Designing a minibinder against a Mesorhizobium DUF6894 protein

A phenylalanine lies on a strand at the heart of this binding site, with methionines nearby and acidic side chains around the rim. The site belongs to the target, a DUF6894 domain-containing protein from Mesorhizobium sp., and the binder is a helical miniprotein of 70 residues. All structures and binding outcomes described here come from calculation, not measurement.

Target sequence: MPKYFFDFSDTGESSPDEAGTELASFEAAKAEAVRSLIEMTAEVPLGGTHRELTMSVRDESGRNLAQAVITFEVRVLD

Starting binder sequence: MTREEIEELLRIVARRIRRARIIFWYIARNYARNGGGSNEEAYERAMAEVDDTARGLKTLEEALEEMLRQ

Predicted structure:
Amino acid sequence: MPKYFFDFSDTGESSPDEAGTELASFEAAKAEAVRSLIEMTAEVPLGGTHRELTMSVRDESGRNLAQAVITFEVRVLD
Amino acid sequence: MTREEIEELLRIVARRIRRARIIFWYIARNYARNGGGSNEEAYERAMAEVDDTARGLKTLEEALEEMLRQ
């Protein structure tokens, strides 16, 4: 099965995946990136007023194929 | 257990390991930002262990697939 790497980032800082995961297809890898990113939102530390979380799909050749993105913003109202 | 069921379980475990790696990464990052660098090497080792576990899971998956083809 093809191997895909899921690199996580939070507002410009990255945690690269060095292990990879074998999945049947690129469509499965996209779905896995989305699922993994959504589940990660519960573990993101509190703080900041703007955050951009990404899970990027990279193949064995090092090519970036897709990126799932979640952004949130906290606005203080007067 | 069917092959499909085993593959699903392996996928779920791989996702859990990925989640743990990112949690440890946040811990290490928070430590570096708050001047707690004396433990940074220990947290980097912990992240390496999580990555080694993920690679070990892949090896187990390959072995299980071979057994199921028998």
């Amino acid at each position: 099965m093809p191997k895909y790497f899921f690199d996580f980032s939070d507002t410009g800082e990255s945690s690269p995946d060095e292990a990879g995961t074998e999945l049947a297809s690129f469509e499965a890898a996209k779905a896995e990136a989305v699922r993994s990113l959504i589940e990660m939102t519960a573990e993101v530390p509190l703080g900041g007023t703007h955050r951009e979380l990404t899970m990027s799909v990279r193949d064995e050749s090092g090519r970036n194929l897709a990126q799932a993105v979640i952004t949130f913003e906290v606005r203080v109202l007067d | 257990m069917t092959r499909e069921e085993i593959e699903e379980l392996l996928r779920i475990v791989a996702r859990r390991i990925r989640r743990a790696r990112i949690i440890f990464w946040y811990i290490a990052r928070n430590y570096a930002r708050n001047g707690g660098g004396s433990n940074e090497e220990a947290y980097e080792r912990a992240m390496a262990e999580v990555d080694d576990t993920a690679r070990g899971l892949k090896t187990l998956e390959e072995a299980l697939e071979e057994m199921l083809r028998q």

Each round mutates the working design, meaning the best binder so far, and is judged against it. Mutations always refer to the binder.

1. What happens with I22V/Y26E, which shortens an isoleucine and replaces a tyrosine with an acid in the binder's first helix? Result: Computed binding goes down, and the starting sequence remains the working design. Originally, binder Ile22 rests against target Phe8 and Met40, while binder Tyr26 lies against target Phe8, Asp10, Val44 and Pro45 and hydrogen-bonds to Asp10. The mutant cannot be placed reliably on the target. Lost nonpolar surface and an acid near Asp10 are plausible causes.

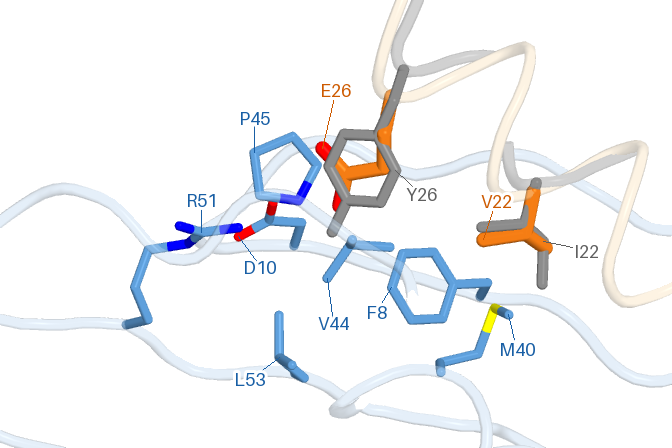
Y26E/I22V near target Phe8, Asp10, Met40 and Val44, with old side chains in gray, new ones in orange and target residues in blue. Dashes in these pictures mark polar contacts in a single prediction; the text follows the consensus of the predictions, so the two can differ.

2. How does the binder fare when R15A/I22V trims two side chains on the first helix? Result: The pair is predicted to be tolerated, with essentially no change, and is not carried forward. Binder Val22 still reaches target Phe8 and Met40. Binder Ala15 only grazes target Glu32, giving up the arginine's salt bridge to it and its contact with target Arg35. Binder Arg11 now pairs with Glu32, which may compensate.

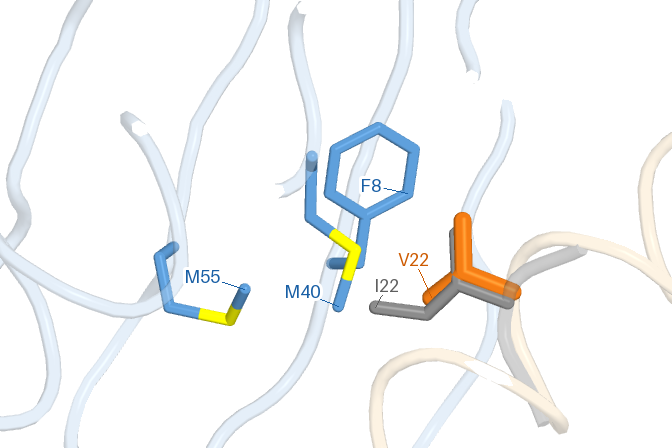
I22V beside target Phe8, Met40 and Met55.

3. What follows from K58V/T59E, which removes a positive charge and adds a negative one on the second helix? Result: Computed binding goes up, and this becomes the working design. Binder Lys58 touches target Glu22 beforehand, but neither new residue keeps a consistent hold on the target. Elsewhere, binder Arg15 and Arg21 gain salt bridges to target Glu39 and Asp17, respectively. Binder Trp25 gains a hydrogen bond to the target backbone at Ser14, while Arg21 loses one at Pro16. The benefit seems indirect and cannot be assigned to either mutation.

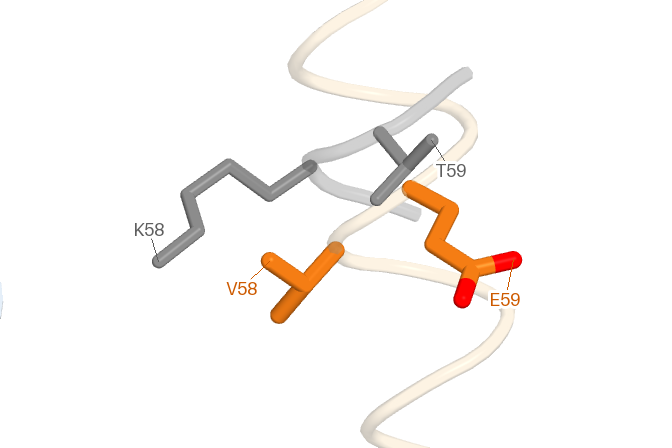
K58V/T59E, with the old binder overlaid on the new pose and no target residue near enough to draw.

4. What is the effect of R21Y/R29Y, which puts tyrosines in place of two first-helix arginines? Result: The pair is strongly disfavored by the calculation and is set aside. Binder Arg21 pairs with target Asp17 and hydrogen-bonds to target Ser15 and the backbone of Phe6 and Ser15, whereas Tyr21 makes no lasting contact. Binder Tyr29 merely brushes target Glu13, the salt-bridge partner of Arg29. Neutral rings probably cannot replace arginine's charge and multiple hydrogen-bond donors here.

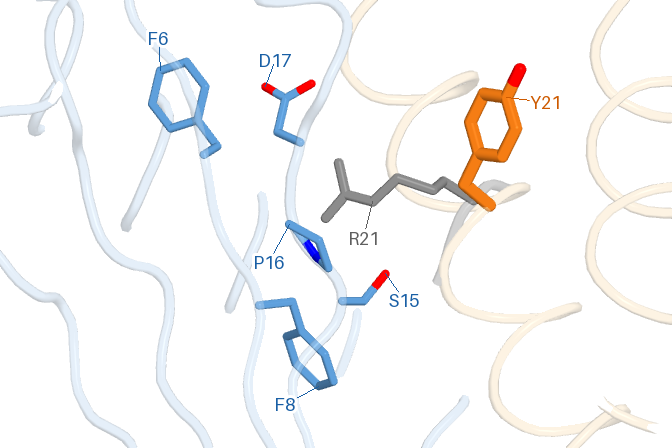
R21Y with target Phe6, Phe8, Ser15, Pro16 and Asp17.

5. How does W25T/Y26L, removing neighboring aromatic rings from the first helix, turn out? Result: It is predicted to be damaging, so the working design stands. Binder Trp25 spreads across target Phe8, Asp10, Glu13, Ser14 and Ser15, but Thr25 only skims Ser15. Binder Leu26 lightly meets target Met40 and Val44 and lacks tyrosine's hydrogen bond to Asp10. Binder Arg21 also loses its bonds to the target backbone, suggesting that the disturbance spreads along the helix.

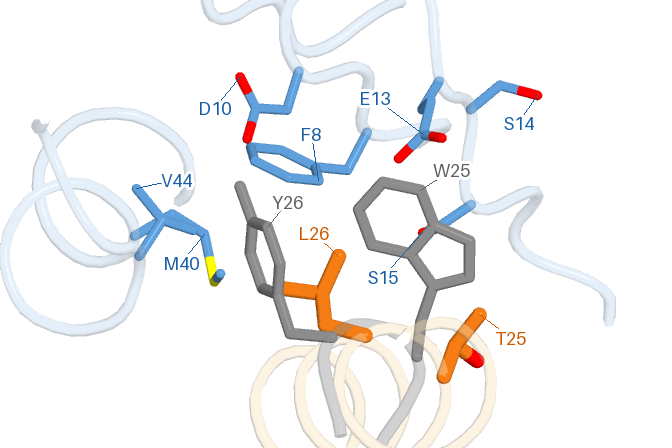
Y26L/W25T among target Phe8, Asp10, Ser15, Met40 and Val44.

6. What does Y26E/M47K do by placing an acid on the first helix and a base on the second? Result: Computed binding goes down, and neither mutation is kept. Binder position 47 has no regular target partner before or after. Binder Glu26 still meets target Phe8, Asp10 and Val44, but loses Pro45 and trades the hydrogen bond to Asp10 for a close approach of like charges. That repulsion makes Y26E the likelier cause.

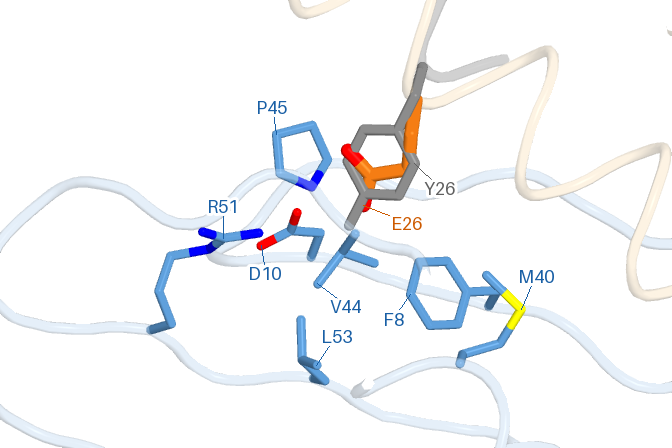
Y26E facing target Phe8, Asp10, Val44 and Pro45.

7. What happens when R29A alone cuts a first-helix arginine back to a methyl group? Result: The calculation disfavors it, and binder Arg29 stays. Alanine loses the salt bridge to target Glu13, and binder Arg33 loses its own bridge to that residue. Pairing with this acidic strand apparently outweighs the cost of having Arg29 near the positive target Arg51.

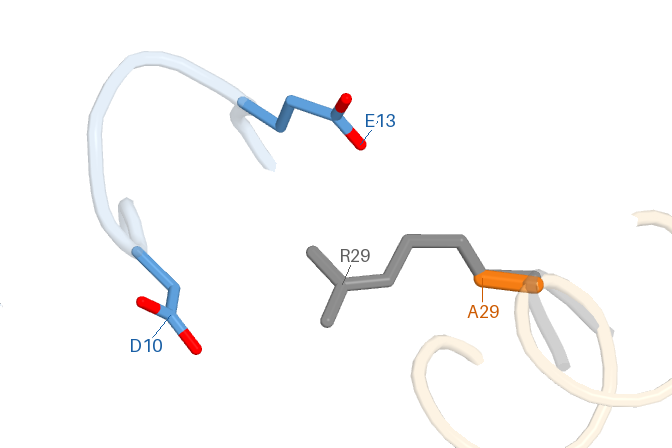
R29A opposite target Asp10 and Glu13.

8. How does the design respond to W25S, a small polar residue in place of the first-helix tryptophan? Result: Computed binding goes down, and the mutation is dropped. Binder Ser25 hydrogen-bonds to target Ser15 but gives up tryptophan's broad coverage of the strands. Binder Arg18 also leaves target Met55, and binder Arg21 releases the target backbone at Phe6 and Ser15. The same losses accompany Thr25 in round 5, so the large ring probably helps seat its neighbors.

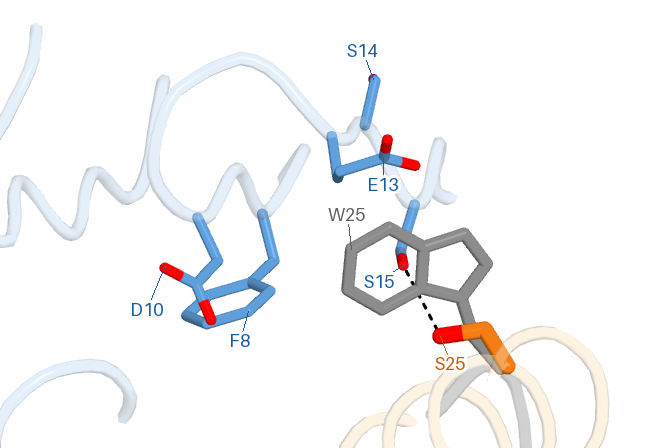
W25S over target Phe8, Asp10, Glu13, Ser14 and Ser15.

9. What comes of R18K/Y26F, two chemically conservative swaps on the first helix? Result: They are predicted to be severely damaging and are not adopted. Binder Lys18 keeps the contact with target Phe6 and the salt bridge to Glu32, but lacks arginine's contact with target Met55 and its hydrogen bonds to Thr21 and Ser36. Binder Phe26 keeps tyrosine's neighbors and adds target Met40, yet cannot hydrogen-bond to Asp10. Specific hydrogen bonds seem to matter beyond charge and bulk, though each mutation's share is unknown.

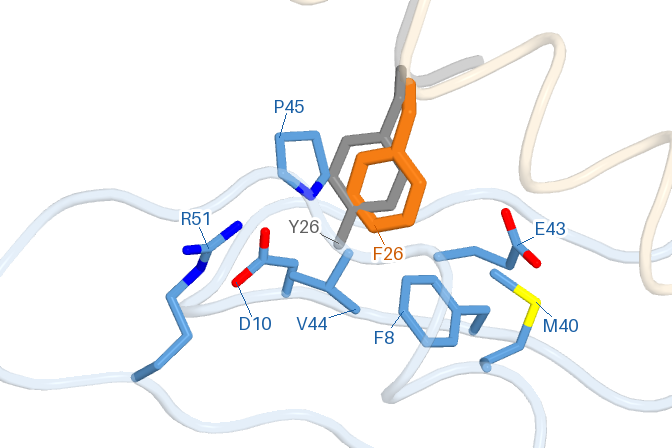
Y26F amid target Phe8, Asp10, Met40, Val44 and Pro45.

10. What is the outcome of R15P/R29Q, which makes two first-helix arginines neutral? Result: Computed binding goes down sharply, leaving the working design unchanged. Binder Arg15 normally pairs with target Glu32 and Glu39, and binder Arg29 with target Glu13. The mutant yields no trustworthy bound arrangement, so its contacts are unknown. Neither replacement can form a salt bridge, and proline, lacking a backbone amide hydrogen, may also distort the helix.

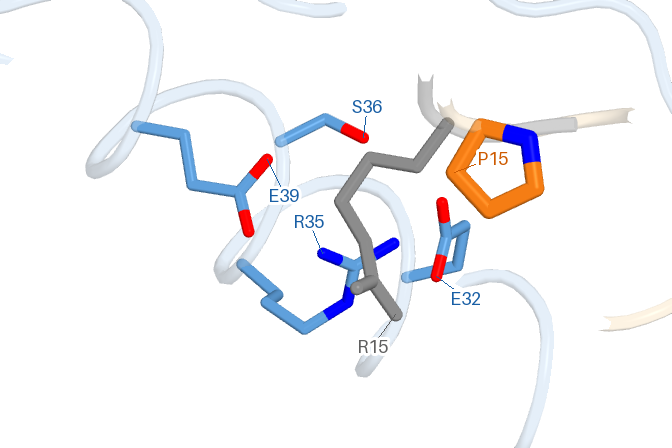
R15P alongside target Glu32, Arg35, Ser36 and Glu39.

11. How does I22E/W25Y fare, with an acid and a different aromatic ring on the first helix? Result: It is heavily disfavored by the calculation and is discarded. Binder Ile22 and Trp25 both touch target Phe8 in the working design, but the mutant has no dependable placement. Burying a charge against target Phe8 and Met40 would be costly, and tyrosine may cover the strands less fully than tryptophan.

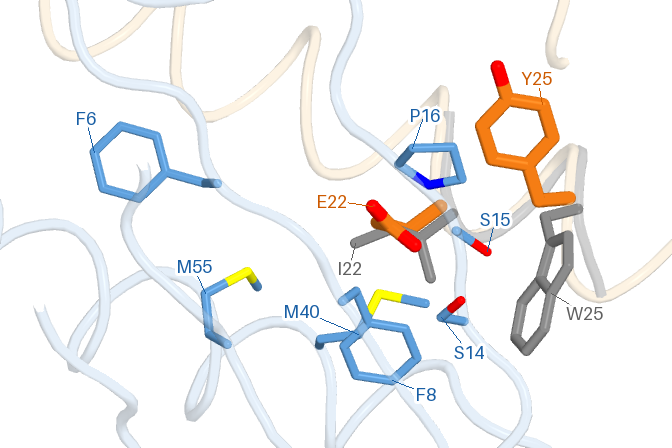
W25Y/I22E near target Phe6, Phe8, Ser15, Met40 and Met55.

12. What happens with R11I/I17L, in the early part of the first helix? Result: The pair is predicted to be advantageous and joins K58V/T59E in the working design. Binder Ile11 sits against target Leu23, as the arginine does, and a nonpolar side chain may suit that leucine better. Binder position 17 has no persistent target contact either way. Binder Arg21 regains its bond to the backbone of target Pro16, while binder Arg15 loses its bridge to target Glu39. Either mutation could be responsible.

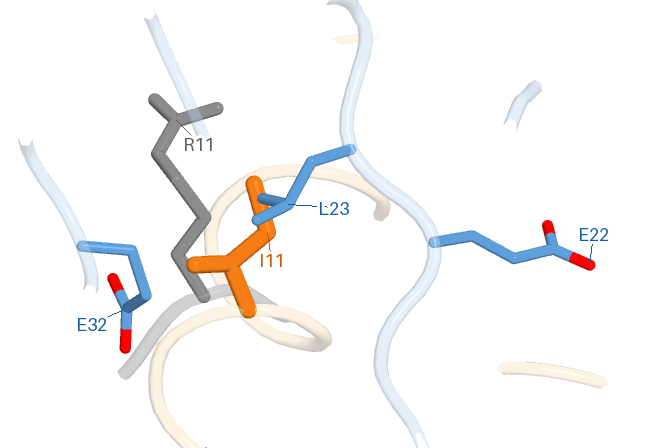
R11I with target Glu22, Leu23 and Glu32.

13. What does R19N do by substituting a short, neutral amide midway along the first helix? Result: Computed binding goes down, so binder Arg19 is retained. The arginine lies along target Met40 and forms a salt bridge with Glu43, while asparagine keeps only Met40. Binder Arg15 and Arg16 pick up bridges to target Glu39, but these apparently do not make up for the loss.

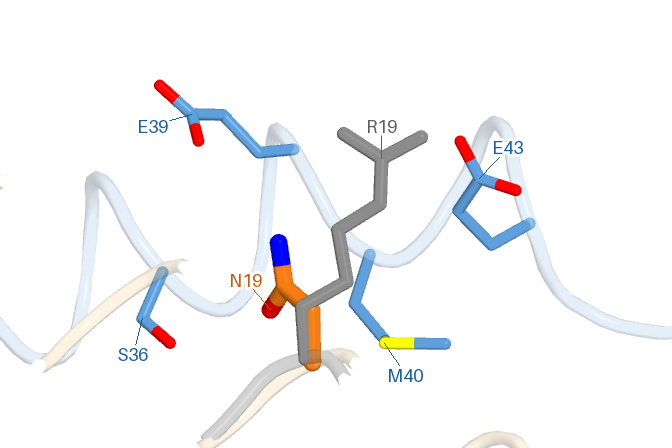
R19N beside target Ser36, Glu39, Met40 and Glu43.

14. What follows when F24G removes a first-helix side chain altogether? Result: The mutation is favored by the calculation and enters the working design. Neither Phe24 nor Gly24 of the binder engages the target consistently, and the contacts do not explain the gain. Glycine usually destabilizes helices, so this outcome should not be taken as a general rule.

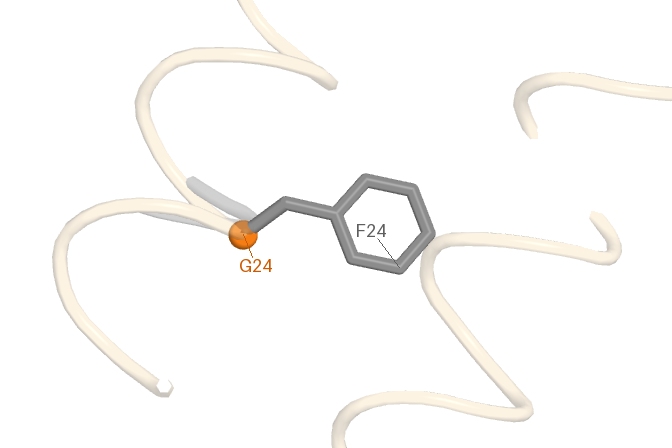
F24G on the binder, with no target residue close enough to show.

15. How does I22Y/R29H, introducing two rings on the first helix, affect the design? Result: It is predicted to be highly damaging and is not kept. Binder Tyr22 retains target Phe8 and Met40, adds Ser15 and Met55, and hydrogen-bonds to the backbone of Phe6. Binder His29 touches target Glu13 without arginine's salt bridges to Asp10 and Glu13. Binder Arg33 also loses its bridge to Glu13, and binder Trp25 its bond to the backbone of target Ser14. Lost charge pairing, perhaps with crowding by tyrosine, seems to outweigh the added contacts.

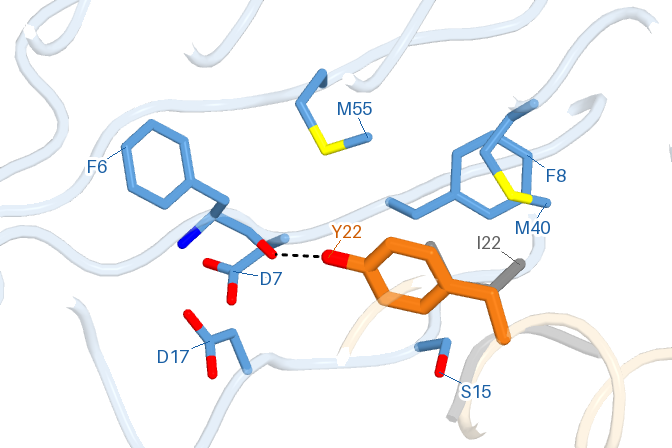
I22Y among target Phe6, Phe8, Ser15, Met40 and Met55.

16. What is the effect of R15I/R21Y, exchanging two first-helix arginines for uncharged residues? Result: Computed binding goes down steeply, and the working design stands. Binder Ile15 touches target Glu32 but cannot form a salt bridge. Binder Tyr21 again finds no stable partner, forfeiting arginine's network with target Phe6, Ser15, Pro16 and Asp17. Together with round 4 and the tolerated Ala15 of round 2, this points toward R21Y, although binder Arg11 is no longer available to cover for Arg15.

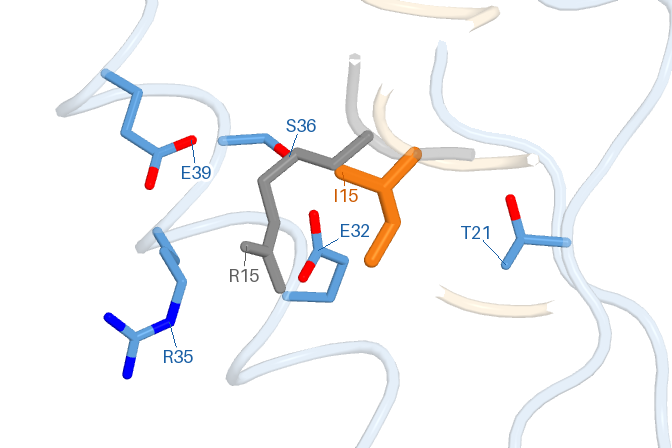
R15I near target Thr21, Glu32, Arg35 and Ser36.

17. What happens when R19N/Y26E combines an amide and an acid on the first helix? Result: The combination is disfavored by the calculation and is left out. Binder Asn19 keeps target Met40 and hydrogen-bonds to Glu39, but the salt bridge to target Glu43 is gone. Binder Glu26 loses target Phe8 and Pro45 and again puts negative charge beside Asp10. Both changes plausibly weaken the match to this acidic surface.

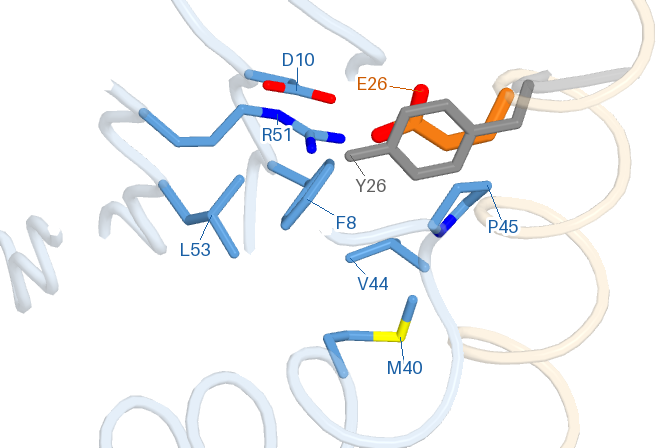
Y26E with target Phe8, Asp10, Met40, Val44 and Pro45.

The best design overall is the working design from round 14, carrying R11I/I17L/F24G/K58V/T59E. Its computed binding is far better than that of the starting sequence, and its interface is predicted with confidence.

Final binder sequence: MTREEIEELLIIVARRLRRARIIGWYIARNYARNGGGSNEEAYERAMAEVDDTARGLVELEEALEEMLRQ

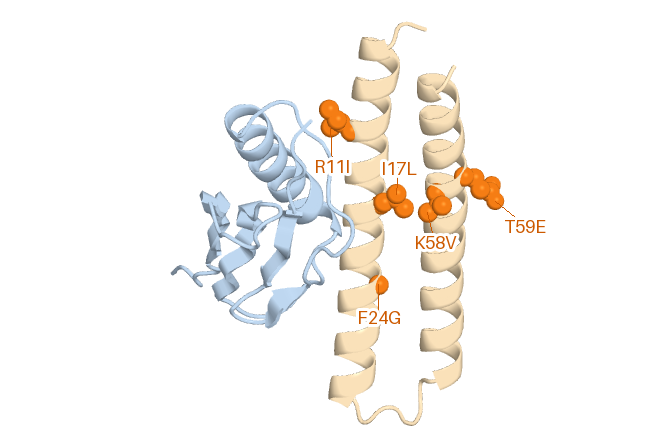
The whole final complex, with the target in pale blue, the binder in pale orange and side chains that differ from the start as orange spheres.

For this target, the predictions favor a helix with a nonpolar and aromatic center flanked by arginines. At the center, binder Ile22, Trp25 and Tyr26 gather around target Phe8. Position 22 appears to suit a compact hydrophobic residue, with valine tolerated in one pairing. Position 25 favors tryptophan's broad ring, and position 26 a tyrosine that can also hydrogen-bond to target Asp10.

Around that center, binder Arg18 pairs with target Glu32, Arg19 with Glu43, Arg21 with Asp17, and Arg29 with Asp10 and Glu13. Single mutations support binder Arg19, Trp25 and Arg29, while the case for Arg18, Arg21, Ile22 and Tyr26 rests on paired changes. Binder Arg15 looks more negotiable, at least when another arginine can take over its salt bridge.

The predictions argue against acids at binder positions 22 and 26, small residues at 25, proline within the contacting helix, and neutral replacements for the key arginines. Even conservative swaps deserve caution when they remove hydrogen bonds. The favored changes lie at the edge of the interface or away from it, and leave the central side chains intact.